The surface our nanobody covers is a mostly helical face of YedF, a sulfurtransferase-like selenium metabolism protein from Planctomycetota. It is rich in charged side chains, with a few hydrophobic ones among them.

Here is the target: MAGQDASGGRSSPSIRDEAIVLSKKGMGFGPEDLCQTLLDKFLSITAEDEHVPKYLLLYSDGVKLALQGSPVSRLLRTLIDRGSKVLLCSTCLDYFQLKEKPLTGTPSCMSDIMNAMHEVAKVIYL

And here is our starting binder: QVQLVESGGGLVQAGGSLRLSCAASGFTSSDYSMHWYRQAPGKEREWVAAIRSSDGSTHYADSVKGRFTISRDNAKNTVYLQMNSLKPEDTAVYYCNVNVYRDGIFYEDYWGQGTQVTVSS

The two are predicted to dock like this:
Amino acid sequence: MAGQDASGGRSSPSIRDEAIVLSKKGMGFGPEDLCQTLLDKFLSITAEDEHVPKYLLLYSDGVKLALQGSPVSRLLRTLIDRGSKVLLCSTCLDYFQLKEKPLTGTPSCMSDIMNAMHEVAKVIYL
Amino acid sequence: QVQLVESGGGLVQAGGSLRLSCAASGFTSSDYSMHWYRQAPGKEREWVAAIRSSDGSTHYADSVKGRFTISRDNAKNTVYLQMNSLKPEDTAVYYCNVNVYRDGIFYEDYWGQGTQVTVSS
């Protein structure tokens, strides 16, 4: 039964069994503009790949990436359109007062984010 | 200033074929991908196929693999979607989308107005 039956993932070899965690506004540690450039490259490549991740999990400062007008918000839309699920930490959205703003992705409780992490074969932290 | 114009939609019986075209003008990047999407009434937009300018690679949604072929005419800056073995569930408005890249980083995207495809049983 593993990997063949799932709402949203059935008969879809174009989706990798992985989650990508976006916990900040960049990839790696170091100069802010470099980390943002690296994130932009990573997501640009991911959005054009033959396969897309099953989940993108945004929390902490990472939820700000989902705000319309952010440099990566359009790439998140592309990934959603191709079948990825973008989950946004609701607690983090409340903290930053972003719940009423136009966002890309689905506000989610922490238990849903944790369930996604446990479901997939691989969790990738940037 | 960038314009994407889809054409080739229409009414066709199940099992038939259509060829959609997307003519692009007004953009100068050599690094882009062209995508086809479709949206049936009351449903979410669904990705269909893509072709990348840099290496000509193509990708297809599972629902259309083996029936649809995306291709590009470099001389005319036009992308085609050959749709064979059409089914009523392929009925939708089909949209052309271009993603433009600079130095491997997404810069912006553009959308066409859509063309209706109706597959009757």

Every structure and every effect on binding we discuss is computed, not measured. Numbering is sequential along each chain, not an antibody scheme.

At the start, binder residues S33, H35, N99 and Y101 hydrogen bond to target E48. The binder's F106 rests against target R74 and L75, while its D109 and R45 form salt bridges with target R74 and D81, respectively. Each candidate makes substitutions in the best binder so far, which we call the template.

## Candidate 1

We begin with S to R at position 54, S to Y at 57, N to L at 99 and I to V at 105. Predicted affinity is higher, and this becomes the template.

In CDR2, Y57 reaches target E50 and R54 grazes target E48, where the serines had no lasting contact. In CDR3, L99 trades the E48 hydrogen bond for packing against target R74, and V105 keeps isoleucine's contacts with target D40 and K41. The binder shifts, gaining hydrogen bonds through Y37 and R52 but losing the H35 hydrogen bond and R45 salt bridge. No single substitution can take the credit.

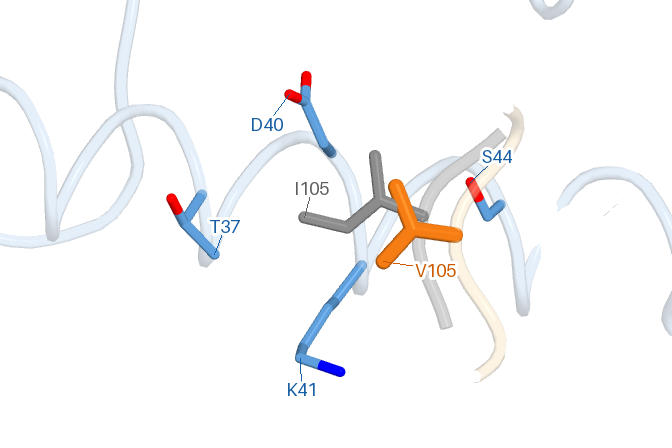
I to V at position 105 beside target D40 and K41, with the old side chain gray, the new orange and the target blue. Throughout, dashed lines are the polar contacts of just the one model drawn; a bond that most other predictions lack is treated as absent in the text.

## Candidate 2

Next come F to Y at position 106 and D to E at 109. The pair is predicted to be severely damaging.

Binder F106 sits against target P71, R74 and L75, its backbone bonding to target S44, while D109 pairs with R74. An added hydroxyl or a longer acid might disturb that fit, but the candidate has no reliable pose to inspect.

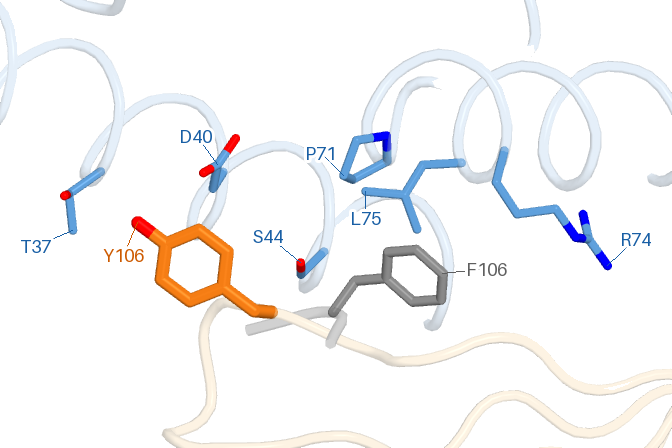
F to Y at position 106, overlaid on the template pose near target P71, R74 and L75.

## Candidate 3

Now D to G at position 103 accompanies F to Y at 106. Predicted affinity is far lower.

Binder D103 bonds to target K41 through its backbone, which glycine might loosen. No convincing complex emerges, and the recurring tyrosine becomes a suspect, though it has not been tested alone.

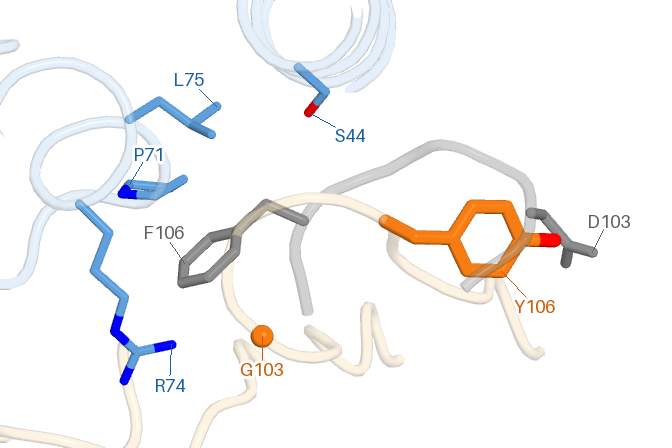
F to Y at position 106 and D to G at 103, with target S44, P71, R74 and L75.

## Candidate 4

We combine Y to F at position 57, L to G at 99, Y to R at 101 and F to L at 106. This set is predicted to be very damaging.

All four template residues pack against the target, and Y101 also hydrogen bonds to target E48. Losing a leucine and two rings plausibly hollows out the CDR3 surface, although the new pose is uncertain.

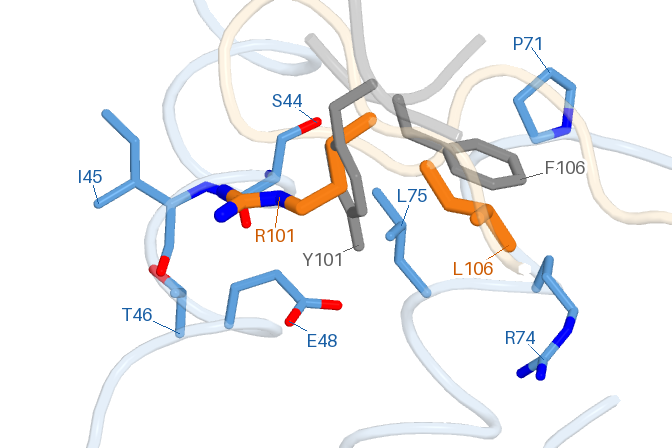
Y to R at position 101 and F to L at 106, on the template pose beside target S44, E48 and R74.

## Candidate 5

What about D to I at position 103 with V to M at 105? Predicted affinity is much lower.

Both template residues engage target K41. Removing an acid near that lysine and adding greasy bulk may suit this polar edge poorly, but we have no trustworthy structure to check.

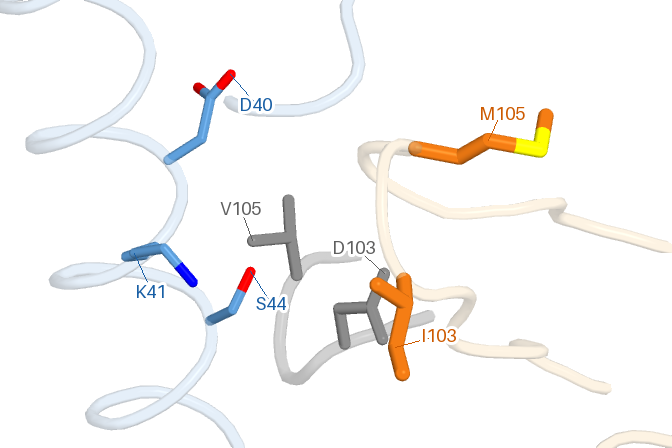
V to M at position 105 and D to I at 103, on the template pose by target D40 and K41.

## Candidate 6

Here we have S to I at position 33, H to Y at 59, N to S at 97 and Y to F at 101. Together they are predicted to be highly damaging.

The binder cannot be placed reliably. Its S33 and Y101 hydroxyls, both partners of target E48, are gone, and serine may not reach target R74 as N97 does. Lost hydrogen bonds are a reasonable guess.

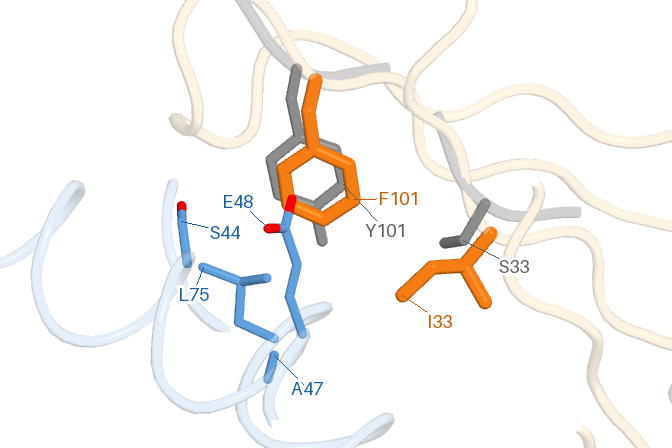
Y to F at position 101 and S to I at 33, near target S44 and E48.

## Candidate 7

Take S to T at position 33 with H to G at 35. Predicted affinity is lower, so the template stays.

Threonine keeps the hydrogen bond to target E48. Glycine loses histidine's faint contact with target R74 and T78, and the binder moves. Histidine may help support the interface, but these small contact changes do not fully explain the result.

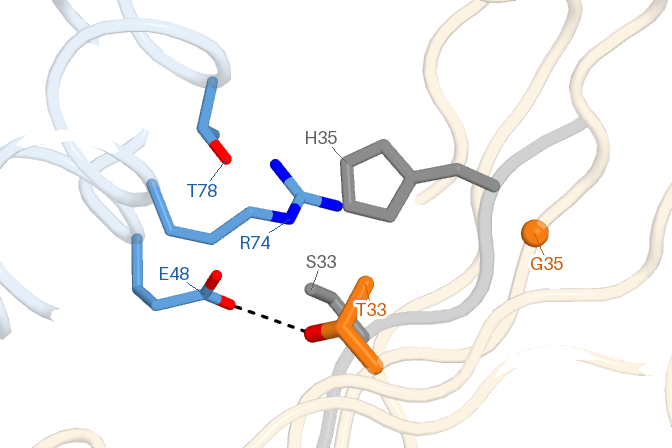
S to T at position 33 and H to G at 35, with target E48, R74 and T78.

## Candidate 8

This candidate carries S to K at position 33 and T to N at 58. Its predicted affinity is far lower.

Binder T58 has no stable target contact, whereas S33 bonds to target E48. Lysine offers a complementary charge but may be too long for the space; no dependable pose settles the question.

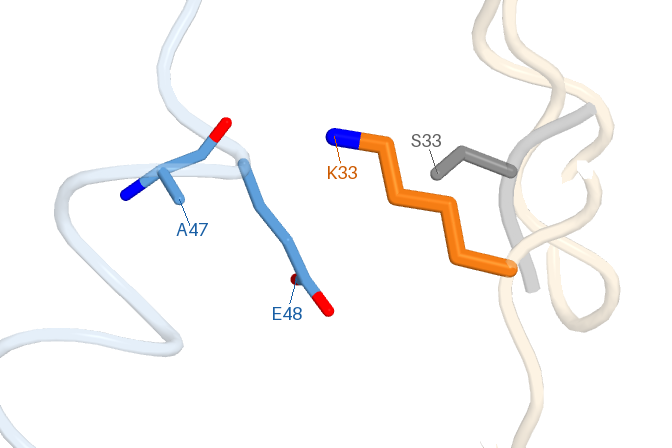
S to K at position 33, beside target A47 and E48.

## Candidate 9

We try H to F at position 35, R to K at 52, T to P at 58 and L to I at 99. The combination is predicted to be strongly damaging.

Binder R52 bonds to the backbone of target E48, and H35 and L99 lie by target R74. Altered shapes could upset either site, and proline could distort its strand. Without a credible pose, we cannot choose.

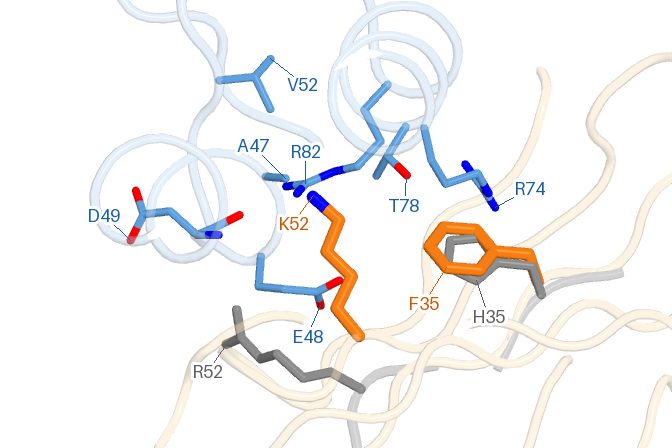
R to K at position 52 and H to F at 35, on the template pose near target E48, R74 and T78.

## Candidate 10

Consider Y to W at position 101 with V to I at 105. Predicted affinity is much lower.

Isoleucine already packed against target D40 and K41 in the starting binder, so suspicion falls on tryptophan, which is bulkier and lacks the hydroxyl for target E48. The binding geometry remains unresolved.

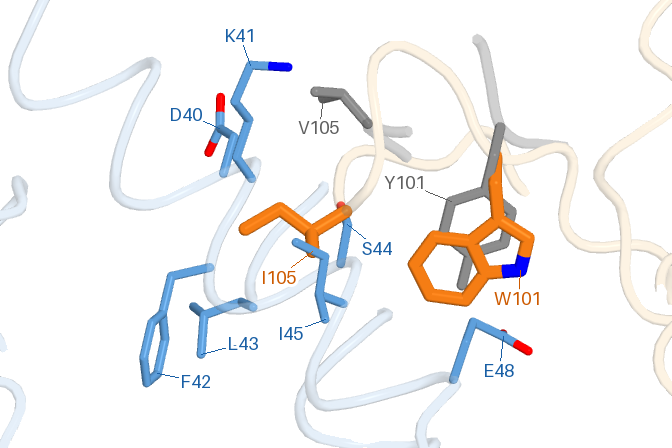
Y to W at position 101 and V to I at 105, on the template pose beside target K41, S44 and E48.

## Candidate 11

Now we have R to S at position 52 and E to A at 108. The pair is predicted to be strongly advantageous, and both enter the template.

Binder S52 packs against target E48, giving up arginine's bond to its backbone. The binder resettles: S53 gains backbone and side-chain hydrogen bonds to E48, H35 meets target T78, and Y37 loses its bond to target R74. Perhaps the smaller residue lets CDR2 approach more closely. Position 108 has no steady contact before or after, but an indirect contribution remains possible.

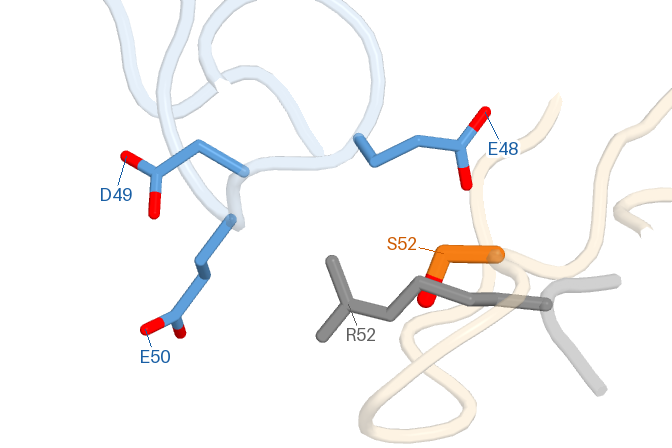
R to S at position 52, beside target E48, D49 and E50.

## Candidate 12

On this template come S to K at position 52, G to T at 104, F to S at 106 and D to S at 109. Predicted affinity is far lower.

The serines can reproduce neither F106's aromatic packing nor D109's salt bridge to target R74. Lysine may crowd target E48, and threonine target S44, though no clear pose confirms this.

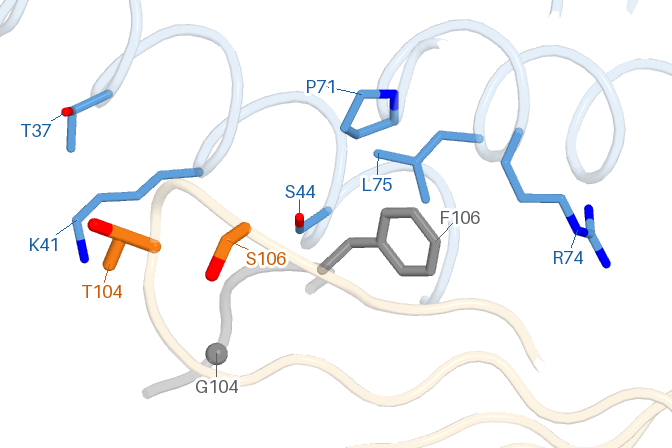
F to S at position 106 and G to T at 104, on the template pose near target S44, R74 and L75.

## Candidate 13

We turn to S to M at position 33, Y to F at 57, F to Y at 106 and D to K at 109. These are predicted to be very damaging.

Methionine removes a hydroxyl partner of target E48, lysine brings like charge toward target R74, and the suspect tyrosine returns. Any could contribute, and the modelled placement is unreliable.

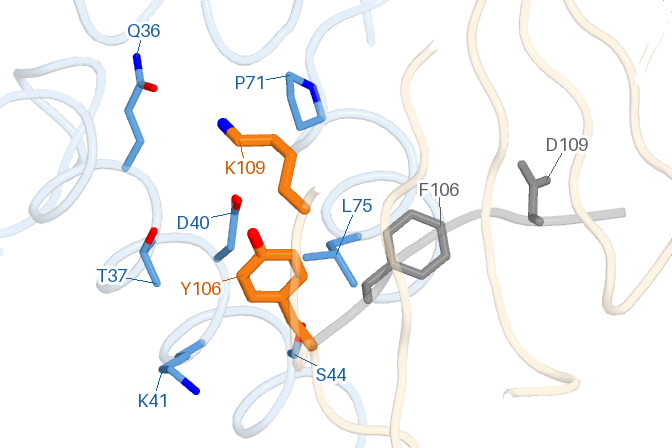
F to Y at position 106 and D to K at 109, with target S44, P71 and L75.

## Candidate 14

Next are S to H at position 52, H to Y at 59, L to W at 99 and Y to N at 101. Predicted affinity is much lower.

Binder S52, H59 and L99 meet target E48, R82 and R74, respectively, and all grow while Y101 shrinks. We might infer crowding alongside a gap, but the complex is too uncertain to tell.

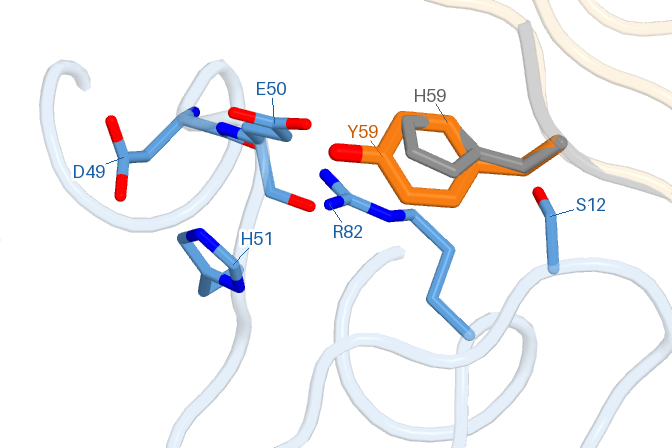
H to Y at position 59, on the template pose near target E50 and R82.

## Candidate 15

Here D to W at position 103 joins D to Y at 109. This is predicted to be severely damaging.

Binder D103 now only brushes target K41, but D109 still pairs with target R74. Replacing both acids with rings probably sacrifices charge complementarity, and no well-defined pose results.

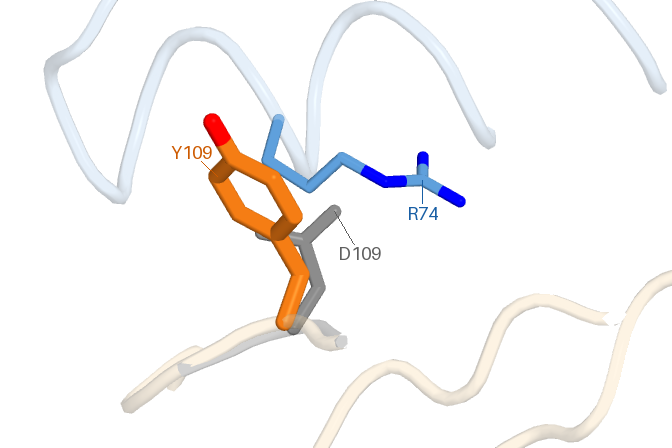
D to Y at position 109, on the template pose beside target R74.

## What this surface asks for

The best design is candidate 11, with far higher predicted affinity than the start. It carries S52, R54, Y57, L99, V105 and A108.

Here is its sequence: QVQLVESGGGLVQAGGSLRLSCAASGFTSSDYSMHWYRQAPGKEREWVAAISSRDGYTHYADSVKGRFTISRDNAKNTVYLQMNSLKPEDTAVYYCNVLVYRDGVFYADYWGQGTQVTVSS

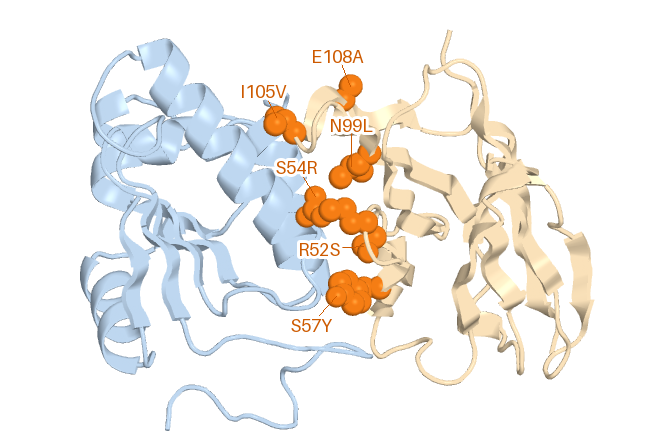
The final complex, with the target pale blue, the binder pale orange and side chains that differ from the start as orange spheres.

The predictions favor surrounding target E48 with hydroxyl-bearing residues: small serines at binder positions 33, 52 and 53, and tyrosine at 101. Around target R74, they favor aspartate at 109 for charge, asparagine at 97 for hydrogen bonding, and leucine at 99 and phenylalanine at 106 for packing. Binder H35, Y37, W47 and H59 cover target T78, D81 and R82, while binder Y57 and V105 hold the edges.

Because substitutions always come in groups, advice on any one position is an inference. Still, the predictions disfavor long side chains at 33 and 52, replacing the rings at 101 and 106 even with close relatives, and giving up the short acid at 109.